Designing an antibody Fv against SdhE

The target is the FAD assembly factor SdhE from Oryzomicrobium.

Target sequence: MSLTQEELNRLRWRCVRRGLLEVDITLERFLDEKFSSLNDEQVQVFVELADMDDHELWGLINGTLEPATPQEAEVLAMLRK

Starting Fv (heavy chain H: and light chain L:, each numbered sequentially): VH: QVQLQESGPGLVKPSETLSLTCTVSGYSISGNRYWNWIRQPFGKGLEWMGYIDGDGNTNFNPSLKNRVTISRDTSKNQFSLKLSSVTAADTAVYYCARSSALIAMAYWGQGTTVTVSS VL: DIQMTQSPSSLSASVGDRVTITCRASQDIGSDLNWYQQKPGKAPKLLIYYAKILKSGVPSRFSGSGSGTDYTFTISSLQPEDIATYFCQQDYSNVYTFGGGTKLEIK

Co-folded model of the target and the binder:
């Protein structure tokens, strides 16, 4: 099952409006540069990461917490670039 | 981990106010999420009653005709439901649940049964 | 209010069958459609959100499709543990509504 470009665009706007603190800058860059290239599995993983508590997500991004799965690690690596 | 737990009286007399509290652990209710009340009469469907968000803004099911109030106590990390002028039709299991702008209601309490009876 | 018309109201199928449940919204809801599973005596469990995205930990035999007003929930190969009532729910508006539910039984 594949998300259409319209569905991805709407989901992108939802992510922009989350109001995260320091993580917003990282999420905004990722949404601008990488989000449209994600496959369906990567979108699922990203949305769950983006919906985490701010401190937990920031810990994953800055490396003080370890990802639970290789798929999270892959998406987190894309977020950091 | 986020956990939600309903509490309150299981029996309410007709015409009185039903009052329930949801205690939240693992996440601040002032965070960027929606805190929902949902009810389900035995053997029947789910009815969304309303939410309060992390800023304290509320929204309610208009079918409940302004009988619903949802409030919060951020110092206790709790949000509460009041349903006024109850009748037997308000007998149901009541759930609290957390949703967000990205993911729907992924976290639910276990539910609490409220019976409206003389 | 956005009305959600869910069908069928009940369904009986055999292990291994493909199961399909539908929801129709009274207006376009932009894929803001979620699916929940509820087992007797338990709270609902979110399976699918945004019409098509599987919640983590949910088996891949569950899927969702549709857009606009017409949405479909599919179990590709029914398992005994899938006995439950299934609900759709829209969150397009800030007044959320559920479909009436589909009680799924195994023959």
């Amino acid at each position: 099952m594949s998300l259409t470009q319209e569905e991805l665009n709407r989901l992108r706007w939802r992510c922009v409006r989350r109001g995260l603190l320091e993580v917003d800058i990282t999420l905004e860059r990722f949404l601008d540069e990488k989000f449209s290239s994600l496959n369906d599995e990567q979108v699922q993983v990203f949305v769950e990461l983006a919906d985490m508590d701010d401190h937990e997500l920031w810990g994953l991004i800055n490396g003080t917490l370890e990802p639970a799965t290789p798929q999270e690690a892959e998406v987190l690596a894309m977020l950091r670039k | 981990q986020v956990q939600l737990q309903e509490s309150g009286p299981g029996l309410v007399k007709p015409s009185e106010t039903l009052s329930l509290t949801c205690t939240v652990s693992g996440y601040s209710i002032s965070g960027n999420r929606y805190w929902n009340w949902i009810r389900q009469p035995f053997g029947k469907g789910l009815e969304w009653m309303g939410y309060i968000d992390g800023d304290g803004n509320t929204n309610f099911n208009p079918s409940l005709k302004n009988r619903v109030t949802i409030s919060r106590d951020t110092s206790k990390n709790q949000f509460s439901l009041k349903l006024s002028s109850v009748t037997a039709a308000d007998t149901a299991v009541y759930y609290c649940a957390r949703s967000s702008a990205l993911i729907a209601m992924a976290y639910w309490g276990q539910g609490t049964t409220v019976t409206v009876s003389s | 209010d956005i009305q959600m018309t869910q069908s069928p109201s009940s369904l009986s199928a055999s292990v291994g069958d493909r199961v399909t449940i539908t929801c129709r919204a009274s207006q376009d809801i932009g894929s803001d459609l979620n699916w929940y599973q509820q087992k007797p005596g338990k709270a609902p469990k979110l399976l699918i959100y945004y019409a098509k995205i599987l919640k983590s930990g949910v088996p891949s035999r569950f899927s969702g499709s549709g857009s606009g007003t017409d949405y479909t929930f599919t179990i590709s190969s029914l398992q005994p543990e899938d006995i439950a009532t299934y609900f759709c729910q829209q969150d397009y508006s800030n007044v959320y509504t559920f479909g009436g539910g589909t009680k799924l039984e195994i023959k």

The structures here are computed rather than measured, so read every effect on binding as a prediction.

Step 1. The combination of H:p.Tyr27Ile, H:p.Ser100Asp and L:p.Ser56Glu is computed to be strongly unfavorable. In the starting design, H:Tyr27 rests against target Asp53, H:Ser100 hydrogen-bonds to target Asp51, and the L:Ser56 backbone bonds to target Glu48. The variant cannot be placed reliably on the target. Both new carboxylates would face acidic residues, so repulsion is a plausible cause. The starting design remains the running best.

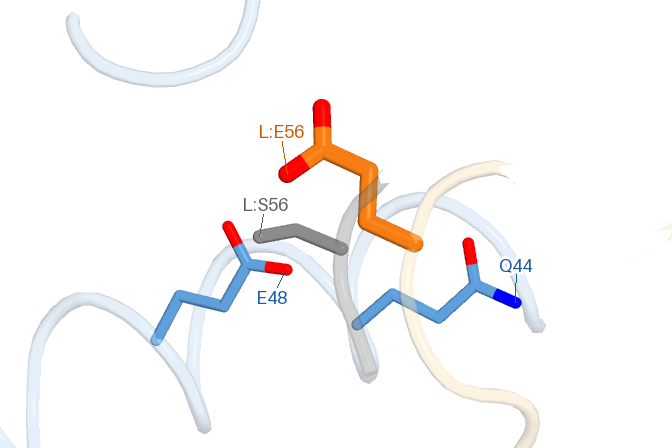
L:p.Ser56Glu is shown near target Gln44 and Glu48, with the old side chain gray, the new one orange and target residues blue. In every panel, a dashed line is a polar contact in that particular model; the text counts only contacts that most of the models share.

Step 2. Together, H:p.Leu102Asp, L:p.Lys52Gln and L:p.Ile53Glu are computed to be very unfavorable. H:Leu102 normally nestles among target Arg14, Cys15, Ala50 and Asp51. L:Lys52 forms a salt bridge with target Glu7, and L:Ile53 lies against target Leu3 and Gln44. No dependable binding mode emerges, probably because the set puts charges at nonpolar contacts while removing an ion pair.

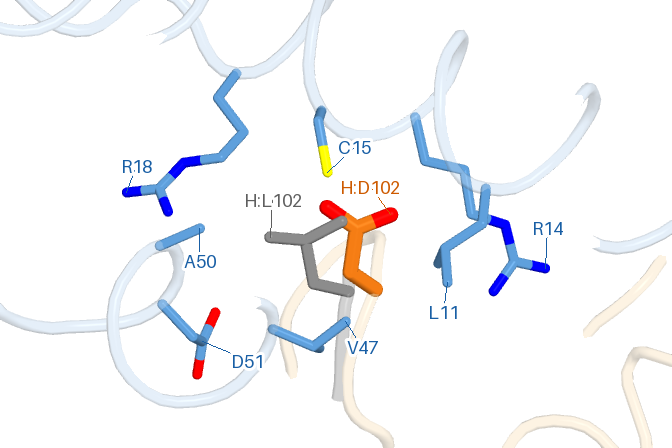
H:p.Leu102Asp is overlaid on the earlier pose, among target residues including Arg14, Cys15, Ala50 and Asp51.

Step 3. Pairing H:p.Ser100Asp with L:p.Tyr50Gly is computed to be unfavorable by a wide margin. L:Tyr50 covers target Leu3, Glu7, Leu11 and Arg14 and hydrogen-bonds to the Glu7 backbone. Glycine has no side chain to fill that space, and H:Asp100 would again face target Asp51. Either could explain why the modeled complex becomes uncertain.

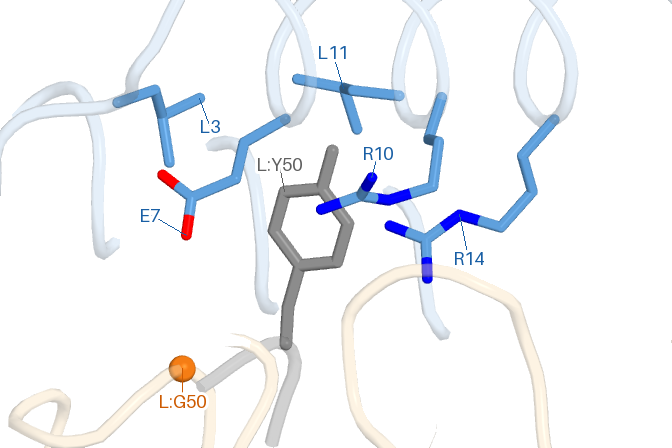
L:p.Tyr50Gly is shown with target Leu3, Glu7, Arg10, Leu11 and Arg14.

Step 4. With H:p.Ala104Gly and L:p.Gly30Glu, the effect is computed to be about neutral, and the running best stays. Neither residue at H:104 has a lasting target contact. L:Glu30 keeps the backbone hydrogen bond to target Arg10 and adds packing there, but forms no salt bridge despite the opposite charges. L:Tyr50 meanwhile loses contact with target Arg14, which may offset the gain.

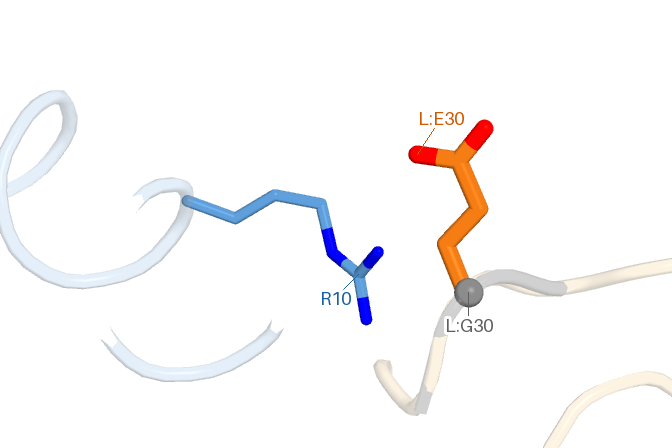
L:p.Gly30Glu is shown beside target Arg10.

Step 5. The set H:p.Asn32Trp, H:p.Leu102Gln and L:p.Ser56Glu is computed to be strongly unfavorable. H:Asn32 only grazes target Arg17 and Arg18, and tryptophan would need much more room. Glutamine makes the H:102 packing site polar, while L:Glu56 again brings an acid toward target Glu48. Without a trustworthy model of the complex, these remain possible causes.

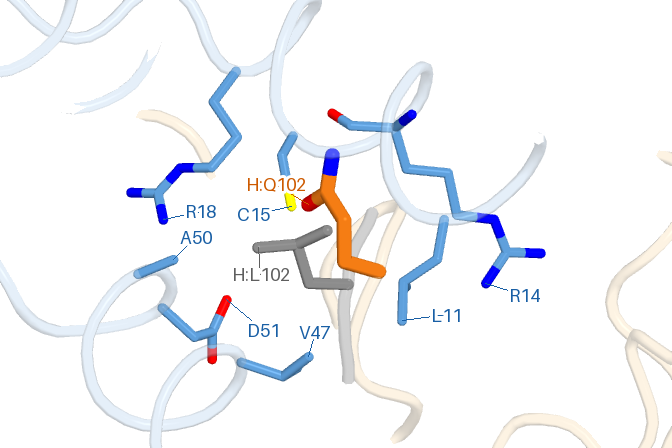
H:p.Leu102Gln is overlaid on the earlier pose, near target Arg14, Cys15, Ala50 and Asp51.

Step 6. Making H:p.Tyr27Gln, H:p.Ser100Asn and L:p.Asp32Asn is computed to be unfavorable. L:Asp32 forms salt bridges with target Arg10 and Arg14, whereas the neutral amide offers only a hydrogen bond to Arg14. H:Gln27 gives up the contact with target Asp53. H:Asn100 still bonds to target Asp51, but H:Arg33 loses its salt bridge to that residue. New contacts, including a salt bridge from L:Asp91 to target Arg14, apparently do not make up the difference.

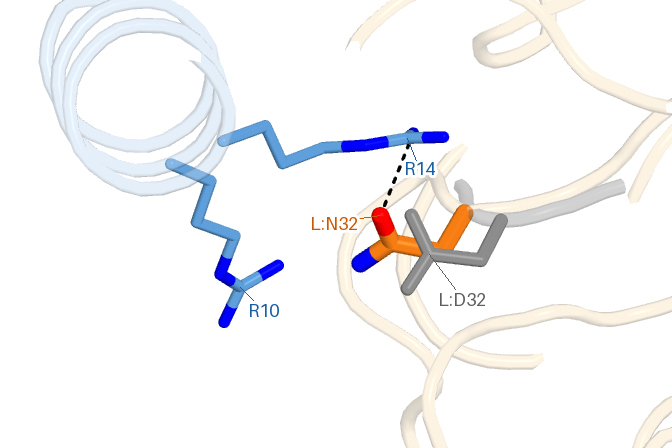
L:p.Asp32Asn is shown with target Arg10 and Arg14.

Step 7. The substitutions L:p.Ser31Arg, L:p.Tyr49Trp and L:p.Asp91Asn are computed to be highly unfavorable. L:Ser31 hydrogen-bonds to target Glu7, the framework residue L:Tyr49 leans on target Val47, and L:Asp91 has no persistent target contact. The variant's position is unresolved. Arginine might seem a good match for Glu7, but the larger side chains could crowd the interface.

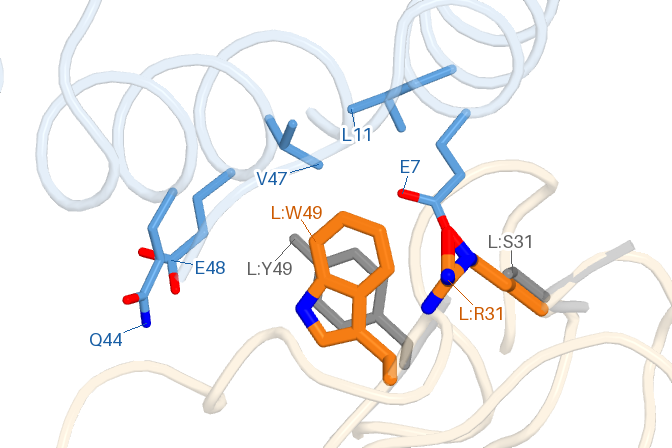
L:p.Ser31Arg and L:p.Tyr49Trp are shown with target Glu7, Leu11, Gln44, Val47 and Glu48.

Step 8. For L:p.Tyr49Arg, L:p.Tyr50His and L:p.Leu54Val, the result is computed to be very unfavorable. The tyrosines cover nonpolar target residues, including Val47, Leu3 and Leu11, which a charged arginine and a smaller, polar histidine probably suit less well. L:Leu54 bonds to target Gln44 through its backbone, as valine could in principle, but the model is too uncertain to tell.

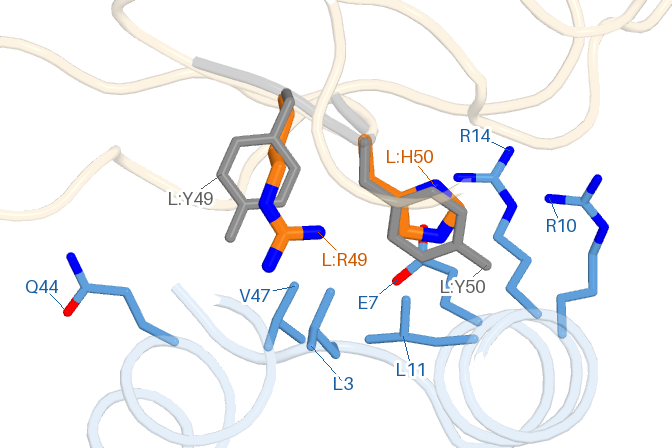
L:p.Tyr50His and L:p.Tyr49Arg are overlaid on the earlier pose, near target Leu3, Glu7, Leu11 and Val47.

Step 9. The pair H:p.Ala101Asp and L:p.Leu54Arg is computed to be favorable, and both enter the running best. The contacts do not explain why. H:Asp101 in CDR-H3 only brushes target Arg14, as alanine does. L:Arg54 loses the backbone bond to target Gln44, and L:Tyr50 slips off target Arg14. Longer-range attraction is one possibility, since the new acid lies near target arginines and the new base lies on a loop that meets target Glu48.

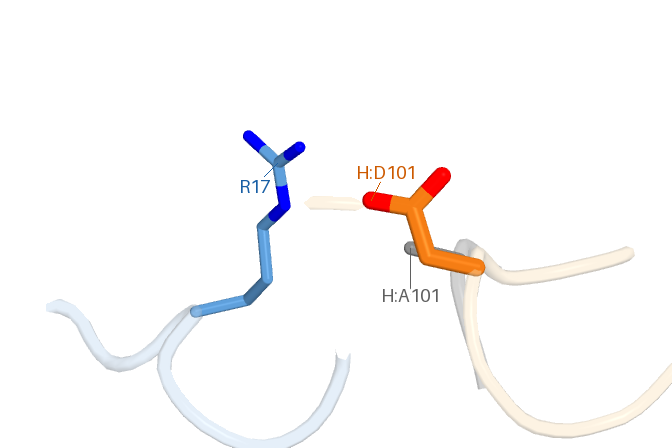
H:p.Ala101Asp is shown with target Arg17.

Step 10. Adding H:p.Ser100His, L:p.Gly30Gln and L:p.Ile53Gln to the new running best is computed to be strongly unfavorable. The complex no longer has a well-defined arrangement. Histidine may be too bulky where H:Ser100 bonds to target Asp51. Glutamine may also be a poor replacement for L:Ile53, whose hydrocarbon side chain now meets target Met1, Leu3 and Gln44.

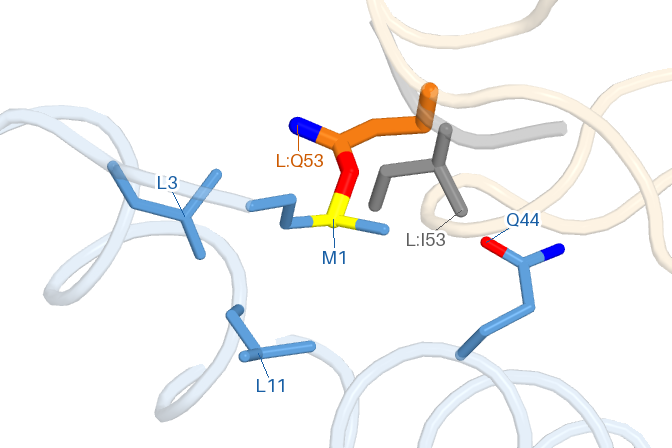
L:p.Ile53Gln is shown with target Met1, Leu3, Leu11 and Gln44.

Step 11. In combination, H:p.Tyr27Asn and H:p.Ile103Asn are computed to be unfavorable. H:Asn27 trades packing against target Asp53 for a hydrogen bond. H:Asn103 bonds to and still touches target Asp51, but lacks isoleucine's reach to target Val47 and Glu48. L:Ser56 also loses a hydrogen bond to Glu48. New polar bonds must compete with water, so they may not repay the lost packing.

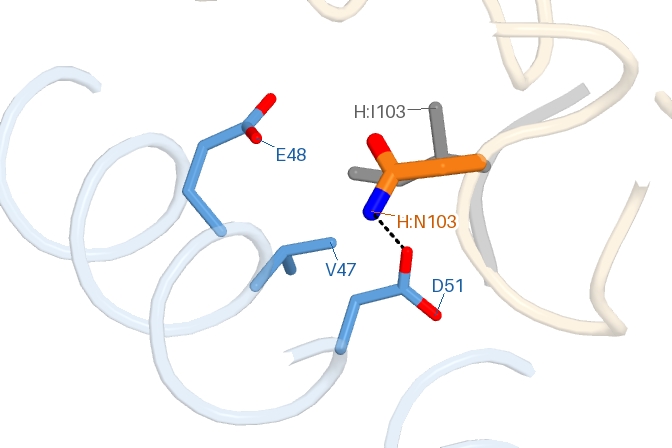
H:p.Ile103Asn is shown with target Val47, Glu48 and Asp51.

Step 12. The variant carrying H:p.Leu102Phe, L:p.Lys52Tyr and L:p.Ile53Thr is computed to be highly unfavorable. It finds no convincing placement. Phenylalanine is nonpolar, but its rigid ring may not fit the leucine's site by target Cys15 and Ala50. Tyrosine cannot reproduce the L:Lys52 salt bridge to target Glu7, and threonine offers less nonpolar surface to target Met1 and Leu3.

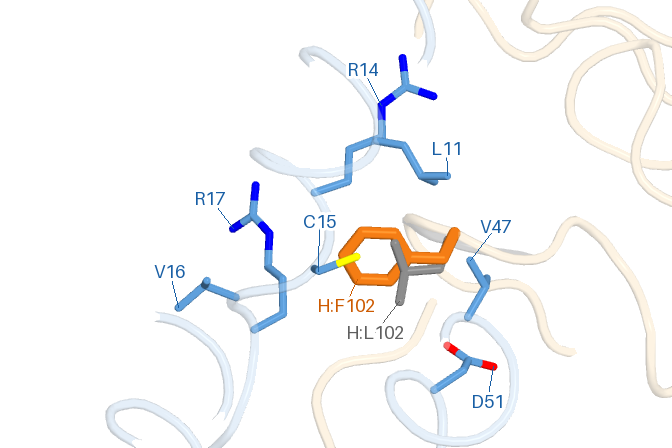
H:p.Leu102Phe is overlaid on the earlier pose, near target Leu11, Arg14, Cys15, Val47 and Asp51.

Step 13. Introducing L:p.Lys52Arg, L:p.Ile53Pro and L:p.Ser56Leu in CDR-L2 is computed to be unfavorable. L:Arg52 preserves lysine's salt bridge to target Glu7 and its bond to the target Ser2 backbone, but not its packing against target Met1 and Leu3. L:Pro53 makes no stable contact, and L:Tyr50 also leaves Leu3. L:Leu56 swaps hydrogen bonding to target Glu48 for packing against Val45 and Glu48. Uncovering the target's N-terminus and losing those bonds probably both cost something.

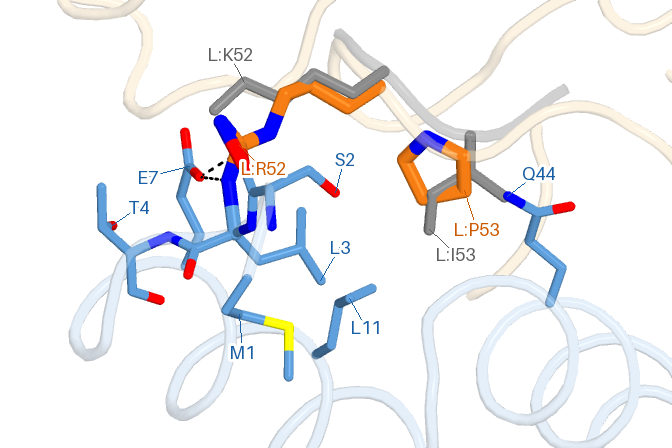
L:p.Lys52Arg and L:p.Ile53Pro are shown near target Met1, Ser2, Leu3, Glu7 and Gln44.

Step 14. The effect of H:p.Ser100Leu with L:p.Ser56His is computed to be strongly unfavorable. Both serines hydrogen-bond to target carboxylates, H:Ser100 to Asp51 and L:Ser56 to Glu48. A leucine side chain cannot make such a bond, and histidine needs more space. The variant's geometry is unreliable, but the result suggests that a small hydroxyl matters at one or both sites.

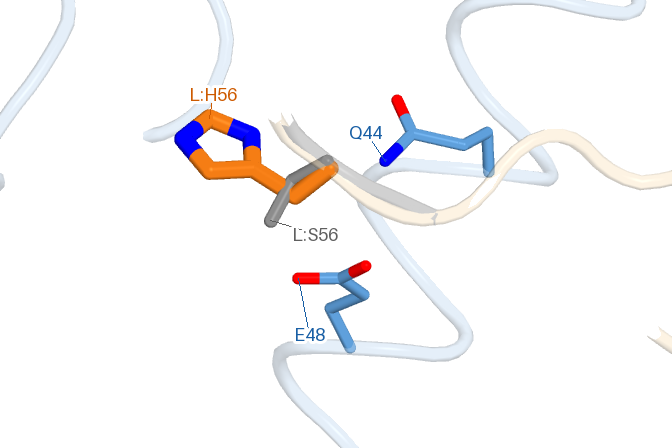
L:p.Ser56His is overlaid on the earlier pose, beside target Gln44 and Glu48.

Step 15. Taken together, H:p.Asn32Lys, H:p.Ile103Val and L:p.Tyr50Phe are computed to be favorable, and all join the running best. H:Lys32 gains a hydrogen bond to the target Arg18 backbone. Its neighbor H:Arg33 forms a salt bridge with target Asp53 and no longer sits close to the like-charged Arg18, while the H:Asp101 backbone bonds to target Arg14. H:Val103 loses target Val47 and Glu48 but keeps Asp51. L:Phe50 gives up target Leu3 and the Glu7 backbone bond while picking up Arg10. The better polar arrangement around CDR-H1 may outweigh the losses, though no single substitution can be credited.

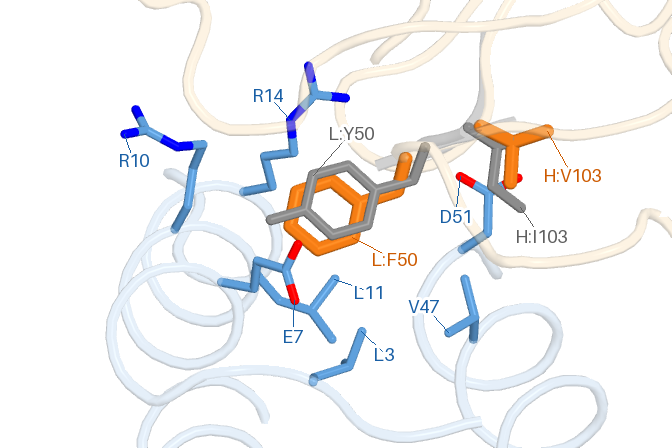
L:p.Tyr50Phe and H:p.Ile103Val are shown near target Glu7, Arg10, Leu11, Val47 and Asp51.

Step 16. Combining H:p.Val103Ile, L:p.Gly30Arg and L:p.Phe50Tyr is computed to be favorable, and this variant becomes the running best. Where glycine only skims target Arg10, L:Arg30 lies along it, bonds to it through the backbone and forms a salt bridge with target Glu6, although this brings like charges together. The restored H:Ile103 regains target Glu48. L:Tyr50 recovers its bond to the target Glu7 backbone but lacks phenylalanine's contacts with Arg10 and Leu11, and L:Lys52 adds packing against target Leu3 and Glu7. The new salt bridge plausibly helps, but the reversions may too.

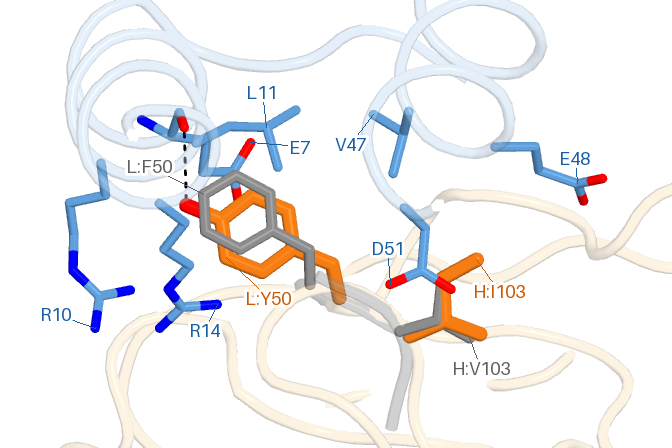
L:p.Phe50Tyr and H:p.Val103Ile are shown near target Glu7, Arg10, Leu11, Glu48 and Asp51.

Step 17. The set H:p.Tyr27Glu, L:p.Tyr50Arg and L:p.Lys55Gln is computed to be very unfavorable and is not kept. H:Glu27 loses tyrosine's hydrogen bond and packing with target Asp53, and the H:Arg33 salt bridge there goes too. L:Arg50 leaves target Glu7 and sits near the positive target Arg14. L:Gln55 makes only glancing contact where lysine pairs with target Glu48. Each change appears to worsen the charge match.

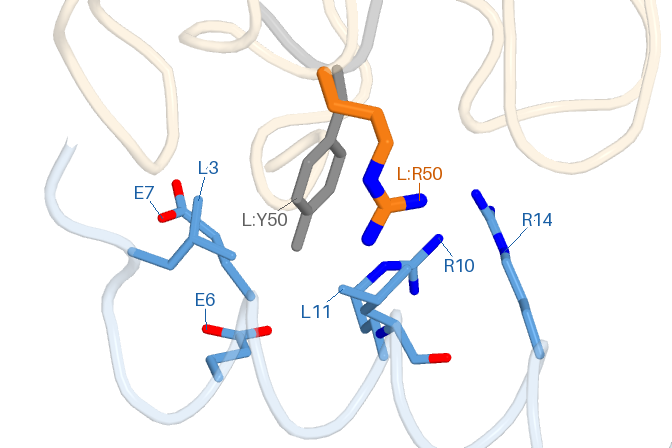
L:p.Tyr50Arg is shown near target Glu7, Arg10, Leu11 and Arg14.

The overall best is the design from step 16, which is computed to be far more favorable than the start and has a confidently modeled interface. It carries H:p.Asn32Lys, H:p.Ala101Asp, L:p.Gly30Arg and L:p.Leu54Arg.

Final Fv: VH: QVQLQESGPGLVKPSETLSLTCTVSGYSISGKRYWNWIRQPFGKGLEWMGYIDGDGNTNFNPSLKNRVTISRDTSKNQFSLKLSSVTAADTAVYYCARSSDLIAMAYWGQGTTVTVSS VL: DIQMTQSPSSLSASVGDRVTITCRASQDIRSDLNWYQQKPGKAPKLLIYYAKIRKSGVPSRFSGSGSGTDYTFTISSLQPEDIATYFCQQDYSNVYTFGGGTKLEIK

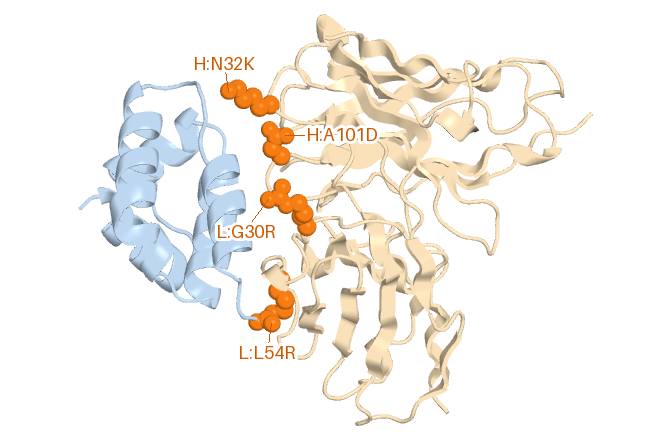
The whole final complex is shown with the target pale blue, the binder pale orange and the side chains that differ from the start as orange spheres.

Against SdhE, the predictions favor charges matched to each local patch. Along the target's N-terminal helix, that means L:Arg30 for Glu6, L:Lys52 for Glu7 and L:Asp32 for Arg10 and Arg14. On the target's other acidic stretch, it means L:Lys55 for Glu48 and H:Arg33 for Asp53. Small hydrogen-bonding side chains are favored beside target carboxylates: L:Ser31 at Glu7, L:Ser56 at Glu48 and H:Ser100 at Asp51.

The predictions also favor keeping the packing between these polar contacts. Aliphatic H:Leu102 sits among target Arg14, Cys15, Ala50 and Asp51, with H:Ile103 against target Glu48 and Asp51 and L:Ile53 against target Gln44. Aromatic H:Tyr27, L:Tyr49 and L:Tyr50 cover target Asp53, Val47 and Glu7, respectively. Valine at H:103 and phenylalanine at L:50 appear tolerable.

The disfavored variants put acids next to target acids, enlarge the interface serines, remove salt bridges, or replace packing residues with polar or very differently shaped ones. Because every step changes several residues at once, these preferences are inferred from patterns across the variants.